Interviewer: What chemical problem does this site on the ABM domain-containing protein from Pseudomonadota pose?

Designer: It mixes methionines and phenylalanines with acidic side chains and exposed loop backbone. A binder has to cover the greasy parts without stranding the polar groups. All structures and binding effects here are computed predictions, not measurements.

Interviewer: The target sequence is: MIKTVEAFTYKLAVGTVPSAFVAANGKVNEWLKKQPGFLKRELSQLEDDSWLDIAHWKSAAEAKQAGEKFMTELSDCECMSMIDPDSNKMSHGELHLAI

The starting minibinder, 94 residues long, is: DEEEERRERLKREIRKIQEELREAIKDAKEHGDLEKFEEVLKELREELKELAKEFRDIDDEDVMMEALRLMLRIRRVRRLNGEGNLADFIKDFQ

In silico complex, binder last:
């Protein structure tokens, strides 16, 4: 089966310390581990200080289901208040090569 | 058809919540009643959560992305309001 990549790019809200943002993701990480089809998450800060937030899923359907559940179950988690909302972009794609 | 009509309705509902948030920010800026503002923000969050339950059948990344951005904005504004920083935040958006 072709795995799905879910990519978010965003900036942190003004005044947010990067290490505090990373530390605030524990609840999201534990929630993700329980989602059907979740494979792994990679959170990176890029050289322009924007963030690349990549999740890998077994299927596009499972990624989509998790997105809906995220909005109903995790809308109040702390790390959501640390992201600049207008900077947030989301994209899905097929994983064609991993080594 | 029925799926397209549902998609367009969801887009309208998201834009309606966005407008309500804009009006709530304007009202808070004008009157400074931050307790009333917090209650409005909680209501908007619950409206968005109810709307999100209908995304199960949607294959439209734009609808999802708009809803997610709105969720992030409401959460950010609520944090600033709860910390007492909202007055400075509201002044900067004037």
């Amino acid at each position: 089966m072709i795995k799905t990549v879910e990519a978010f790019t965003y900036k942190l809200a003004v005044g947010t310390v990067p290490s505090a943002f990373v530390a605030a993701n524990g609840k999201v990480n534990e929630w993700l581990k329980k989602q059907p089809g979740f494979l792994k998450r990679e959170l990176s800060q890029l050289e322009d200080d924007s963030w690349l937030d990549i999740a890998h899923w077994k299927s596009a359907a499972e990624a989509k289901q998790a997105g809906e559940k995220f909005m109903t179950e995790l809308s109040d988690c702390e790390c959501m208040s640390m992201i600049d909302p207008d900077s947030n972009k989301m994209s899905h794609g097929e994983l064609h090569l991993a080594i | 058809d029925e799926e397209e009509e549902r998609r367009e309705r969801l887009k309208r509902e998201i834009r309606k919540i966005q407008e309500e948030l804009r009006e709530a920010i304007k009202d808070a800026k004008e009157h400074g009643d931050l307790e009333k503002f917090e209650e409005v923000l909680k209501e908007l969050r619950e409206e968005l959560k109810e709307l999100a339950k209908e995304f199960r059948d949607i294959d439209d990344e734009d609808v999802m992305m708009e809803a997610l951005r709105l969720m992030l904005r409401i959460r950010r504004v609520r944090r600033l309001n709860g910390e007492g920083n909202l007055a400075d935040f509201i002044k900067d958006f004037q």

In binder helix 3, L68 rests against target F8. Is the L68F variant predicted to bind more strongly?

Designer: Yes, more strongly, and it becomes the working design. The ring reaches target F70 and N88 as well as F8, probably filling this partly aromatic patch better.

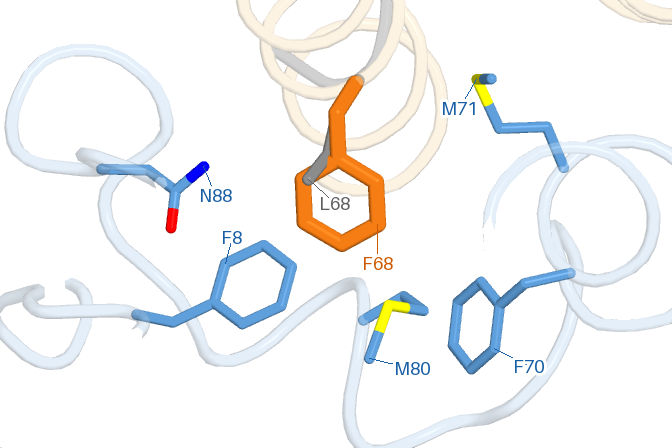
L68F near target F8, F70 and N88, with the old side chain gray, the new one orange and target residues blue. Only one of the repeated predictions is pictured each time, with dashes for its possible hydrogen bonds; only those that persist from model to model count as bonds in the text.

Interviewer: Binder R73 touches target P85 and pairs with D86, while binder R75 hydrogen-bonds to the backbone of target D76 and C77. Would R73N+R75K outcompete the working design?

Designer: No, it is predicted to lose badly. Its placement on the target is too uncertain for contacts to explain why.

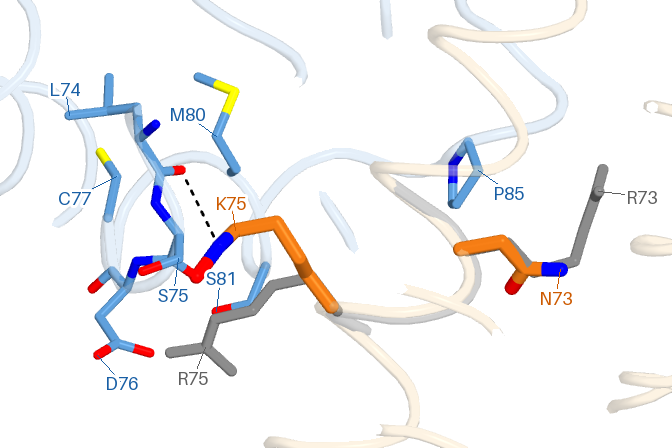
R73N+R75K near target D76, C77 and P85.

Interviewer: Binder R76 lies against target A13 and hydrogen-bonds to the backbone of V14 and S81. What is the expected effect of R76H?

Designer: Much weaker binding is expected. Histidine only grazes target A13 and S81, and seems too short to bridge the two loops.

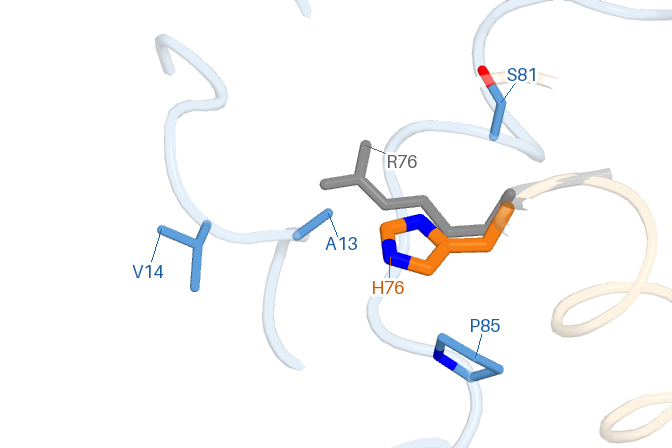
R76H near target A13, V14 and S81.

Interviewer: Binder K49, in helix 2, meets target T72, and binder L72 nestles among target M80, I83, P85 and N88. With K49A+L72V, do we lose affinity?

Designer: Yes, predicted affinity falls sharply. Alanine still meets target T72, but valine misses N88, and binder R45 loses its salt bridge to target D76. Shorter side chains may leave gaps, though the two effects can't be separated.

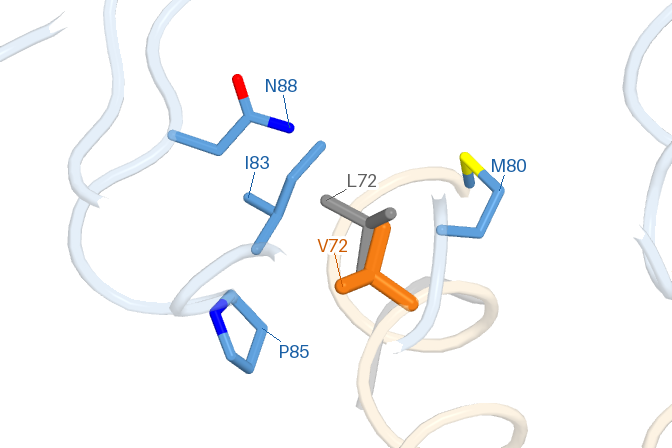
L72V near target M80, I83, P85 and N88.

Interviewer: Would R76I, replacing the arginine bonded to target V14 and S81, tighten or loosen the grip?

Designer: Loosen it, by prediction. Isoleucine leans on target S81 and P85, but its side chain cannot donate hydrogen bonds. Together with histidine, it suggests this position needs both reach and donors.

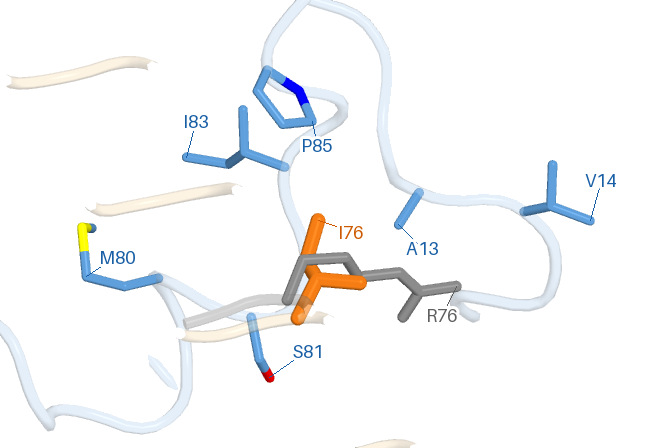
R76I near target V14, S81 and P85.

Interviewer: Binder Q18, in helix 1, has no steady contact. In helix 3, E61 bonds to target H92, M64 covers target G67 and M71, and R69 bonds to target N88's backbone. Is Q18R+E61Q+M64F+R69N a stronger binder?

Designer: Yes, it is predicted to be stronger, and all four carry forward. Binder R18 still lacks a steady partner, Q61 bonds to target M90's backbone, F64 adds packing against that methionine, and N69 bonds to both backbone and side chain of target N88. Fuller packing and better matched polar groups may help, but none can be credited alone.

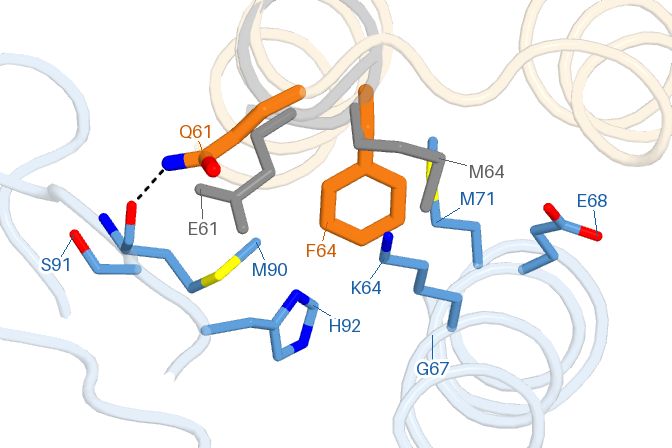
E61Q+M64F near target G67, M71, M90 and H92.

Interviewer: Binder K53 grazes target T72, Q61 bonds to target M90, and L72 and R75 flank target M80. Would K53H+Q61E+L72P+R75N outcompete the working design?

Designer: No, it is expected to lose heavily. Binder H53 bonds to target E68, E61 to target H92 and N75 to target S75, but P72 gives up nearly all the leucine's packing. Proline may also distort helix 3.

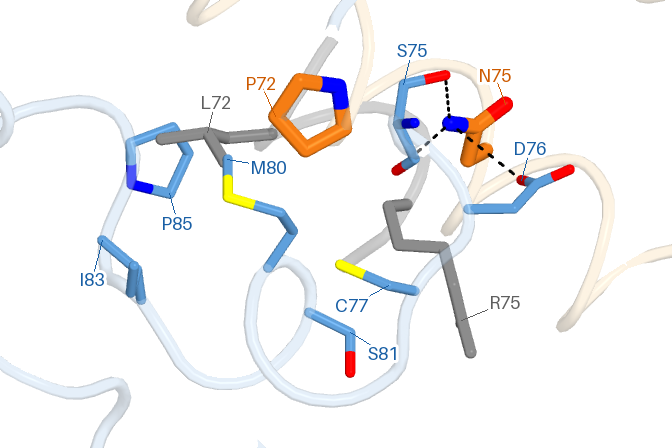
L72P+R75N near target S75, M80 and I83.

Interviewer: Binder K49 touches target T72, while binder N69, R75 and R76 all bond to target backbone. What should K49L+N69I+R75V+R76G do?

Designer: It is expected to diminish binding greatly. Binder I69 meets target P85 and V75 meets target D76 and S81, while the leucine and glycine hardly make contact. Losing so much hydrogen bonding is the likely cost, and glycine may loosen the helix.

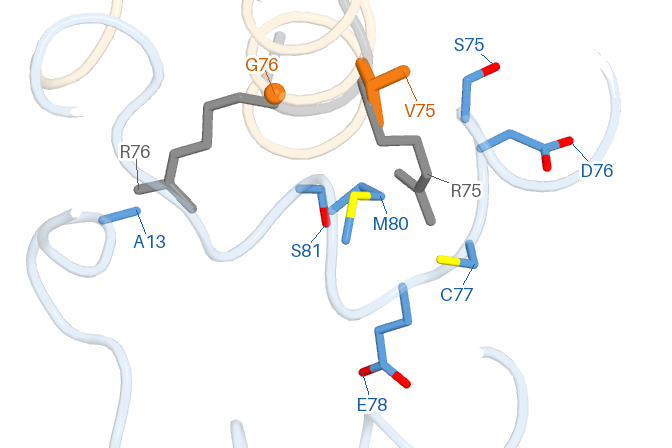
R75V+R76G near target A13, D76 and S81.

Interviewer: Binder R56, in a loop, lies against target E68, and binder R73 pairs with target D86. Does R56P+R73L cost affinity?

Designer: Yes, predicted affinity drops steeply. Proline scarcely reaches target E68, and leucine keeps target P85 but cannot form the salt bridge. The lost charge pairing plausibly matters, as might a stiffer loop.

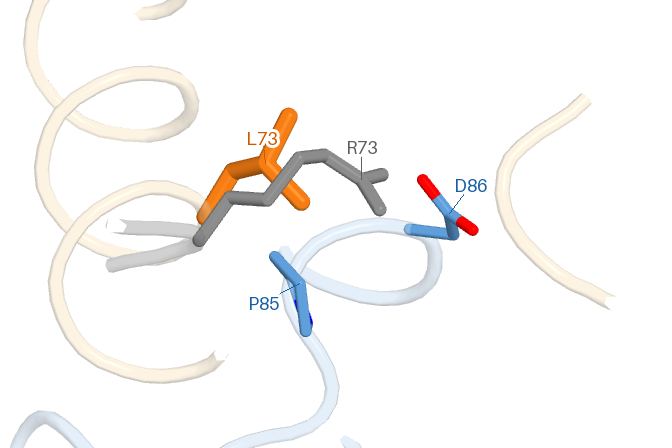
R73L near target P85 and D86.

Interviewer: Binder R45, in helix 2, pairs with target D76, whose backbone also bonds to binder R75. Would R45Y+R75Q tighten or loosen the grip?

Designer: Tighten it, as modelled, so both join the working design. Tyrosine lies against target D76, and glutamine against target S75, D76, M80 and S81. A salt bridge and backbone bonds disappear, so the contacts don't readily explain the gain.

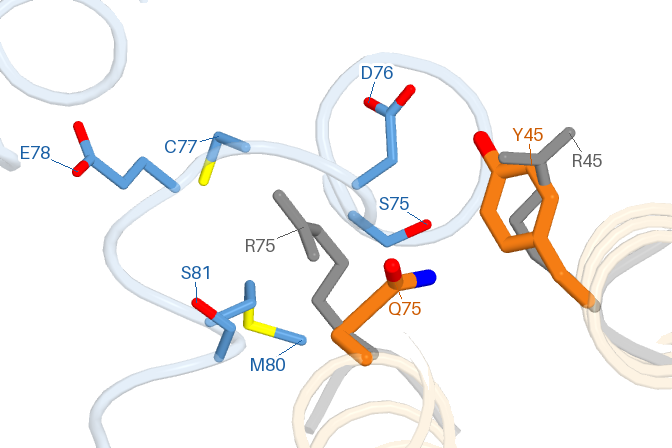
R45Y+R75Q near target S75, D76, M80 and S81.

Interviewer: Binder L48 brushes target M71, while binder K49, N69 and R73 engage target T72, N88 and D86, respectively. Is L48I+K49R+N69R+R73K a stronger binder?

Designer: No, it is predicted to be weaker. Binder I48 remains marginal, R49 bonds to target T72's backbone and K73 keeps the salt bridge. Binder R69 lacks asparagine's bond to target N88's side chain, which may contribute.

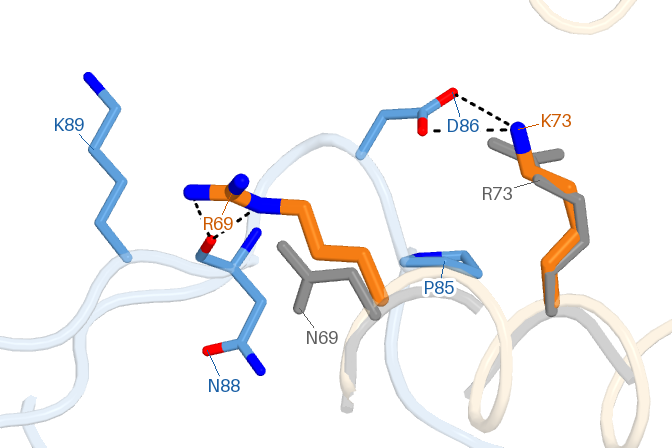
N69R+R73K near target P85, D86 and N88.

Interviewer: Binder L72 sits among target M80, I83, P85 and N88, and binder R76 bonds to target V14 and S81. Would L72V+R76H outcompete the working design?

Designer: No, the prediction puts it far behind. Valine again misses target N88, and histidine rests on target A13 and P85 without the backbone bonds. Both probably lack reach.

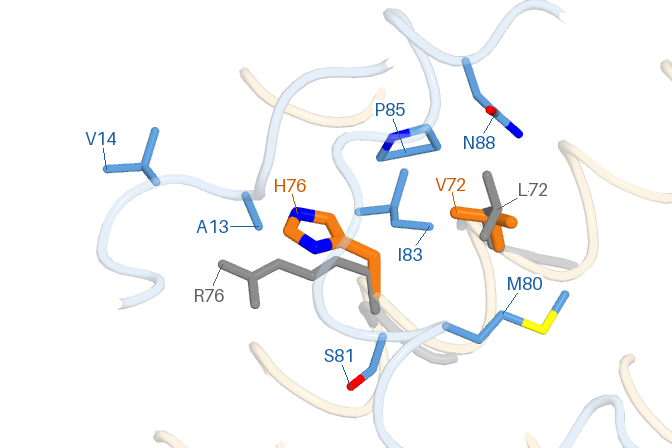
L72V+R76H near target A13, V14, S81, P85 and N88.

Interviewer: Binder R56 bonds through its backbone to target E68, D59 pairs with target K64, A67 skims target M71, and L72 contacts the target's P85 loop. What is expected of R56Q+D59T+A67L+L72F?

Designer: Greatly diminished binding is expected. Binder Q56 meets target E68 and L67 meets target M71, but T59 loses the salt bridge. The new ring gains target F70 while abandoning P85 and N88, so its shape may fit poorly.

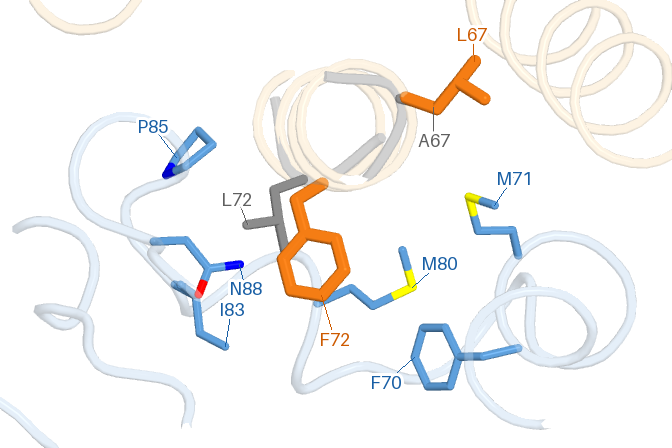
A67L+L72F near target F70, M71, P85 and N88.

Interviewer: Binder Y45 touches target D76, F68 covers target F8, F70, M71 and M80, and R79 engages target E78 and S81. Binder D92 has no steady partner. With Y45D+F68H+R79Y+D92E, do we lose affinity?

Designer: Yes, computed affinity falls. Binder D45 bonds to target S75 and E92 stays unengaged. Histidine loses both methionines, and binder Y79 loses the salt bridge and hydrogen bond. A polar ring probably suits that greasy patch less, though its effect isn't isolated.

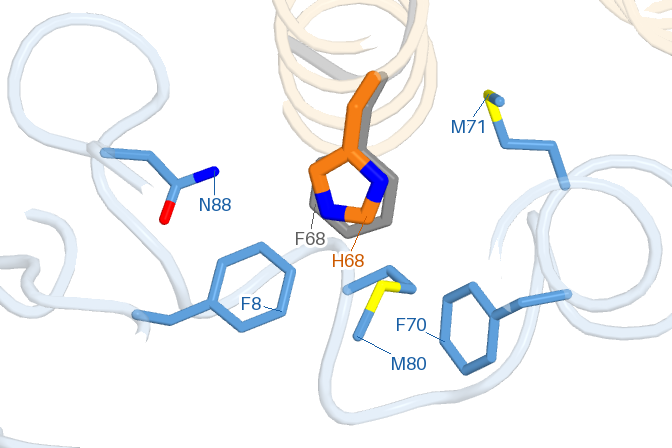
F68H near target F8, F70, M71 and M80.

Interviewer: Binder R73 pairs with target D86, and binder Q75 lies across target S75, D76, M80 and S81. Would R73Q+Q75R tighten or loosen the grip?

Designer: Loosen it, by prediction. The restored arginine regains backbone bonds, while binder Q73 keeps only target P85. Those bonds apparently don't compensate for the missing salt bridge.

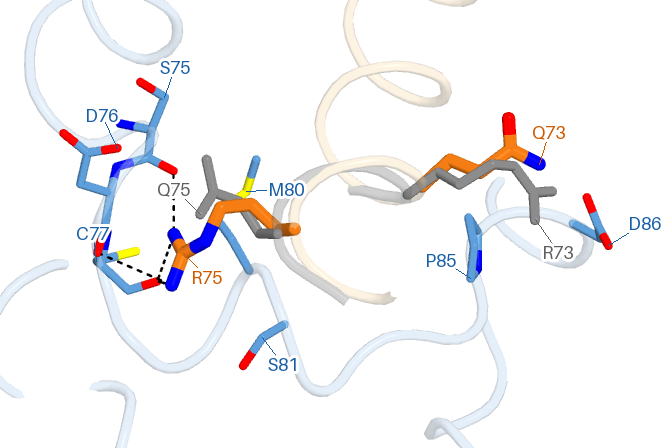
R73Q+Q75R near target D76, C77, P85 and D86.

Interviewer: Binder A67 only just reaches target M71. Is the A67D variant a stronger binder?

Designer: No, it is modelled as weaker. Aspartate makes more contact with that methionine, but stripping water from a charge beside a nonpolar side chain is probably costly.

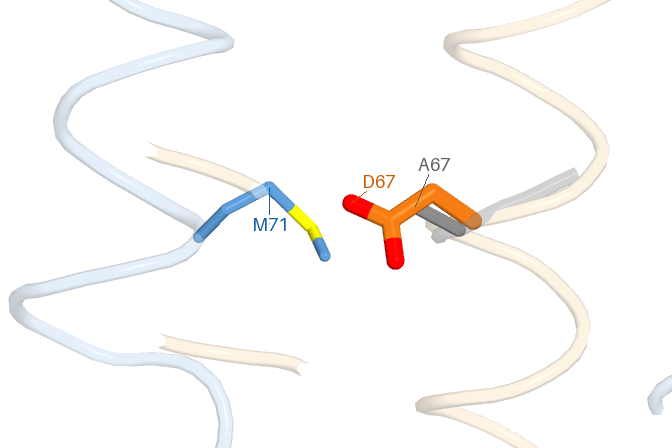
A67D near target M71.

Interviewer: Binder K53, in helix 2, brushes target T72. Would K53E outcompete the working design?

Designer: Plausibly not; they are predicted to be evenly matched, and lysine stays. Glutamate settles against target T72, but neither side chain forms a salt bridge with the target, perhaps explaining the indifference to charge.

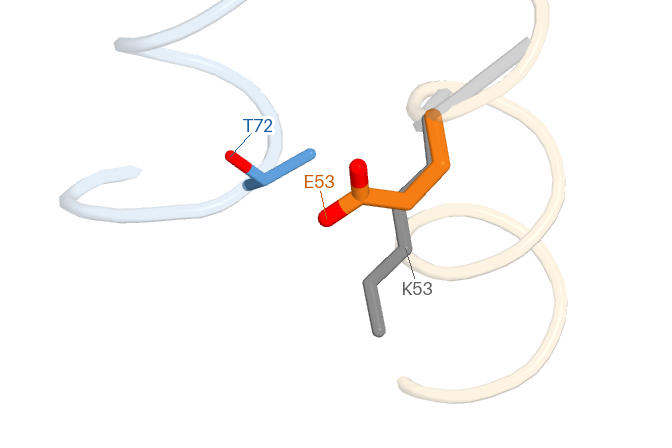
K53E near target T72.

Interviewer: Binder R7 has no steady contact, R56 bonds to target E68, and R73 pairs with target D86. The binder's own M71 touches target M71, S75 and M80. What should R7I+R56P+M71A+R73K do?

Designer: It is expected to diminish binding. Isoleucine stays unengaged and lysine keeps the salt bridge. Proline touches target E68 without the hydrogen bond, and alanine reaches only target M71. Either loss could contribute.

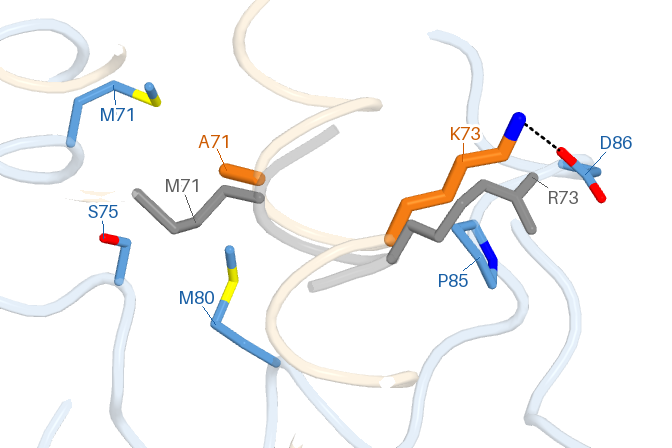
M71A+R73K near target M71, S75, M80 and D86.

Interviewer: Binder F89 and D92, in helix 4, make no steady target contact. Would F89I+D92Y tighten or loosen the grip?

Designer: Tighten it, by prediction, and both are kept. Neither new residue holds on to the target, although binder Y45 shifts from target D76 to hydrogen-bond with S75. The effect may be indirect; the contacts don't establish a cause.

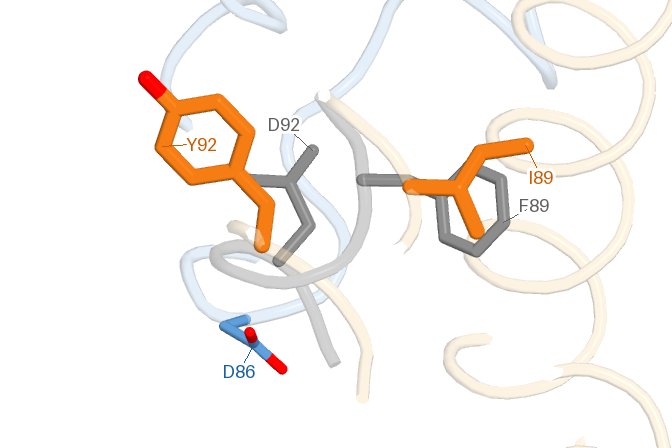
F89I+D92Y shown with target D86.

Interviewer: Which design is best overall?

Designer: That one, carrying Q18R+R45Y+E61Q+M64F+L68F+R69N+R75Q+F89I+D92Y. It is predicted to bind far better than the start, with a confidently modelled interface.

Its sequence is: DEEEERRERLKREIRKIREELREAIKDAKEHGDLEKFEEVLKELYEELKELAKEFRDIDDQDVFMEAFNLMLRIQRVRRLNGEGNLADIIKYFQ

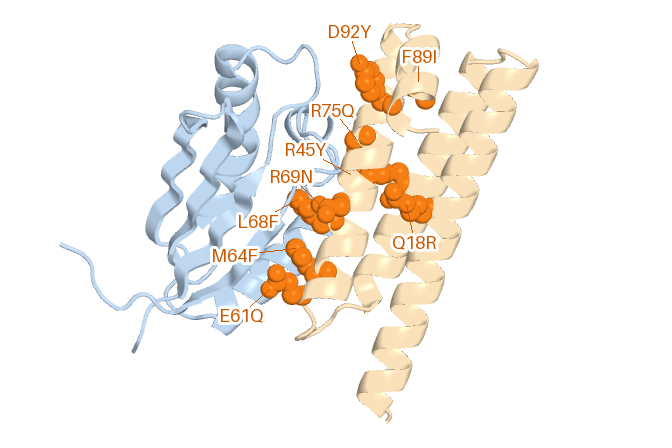
The whole final complex, with the target pale blue, the binder pale orange and side chains that differ from the start as orange spheres.

Interviewer: What does this target want from a binder?

Designer: The predictions favor a hydrophobic face on binder helix 3. Phenylalanine at 68, against target F8 and F70, is the one gain isolated by a single substitution. Beside it are binder F64, M71 and L72. Every design replacing that leucine with valine, proline or phenylalanine fares far worse, though each carries other changes.

Around this face, they favor polar side chains of suitable length. Binder R76 has the clearest support, reaching the backbone of target V14 and S81 where histidine and isoleucine don't. Binder R73, R79 and D59 pair with target D86, E78 and K64, respectively. Binder Y45, Q61, N69 and Q75 offer neutral partners to target S75, M90, N88 and S81. Evidence for those two sets comes only from combined substitutions.

The predictions argue against shortening binder R76, placing an acid beside target M71 or, less certainly, putting proline or glycine into helix 3. Binder position 53 tolerates either charge, and positions without steady target contact can still matter.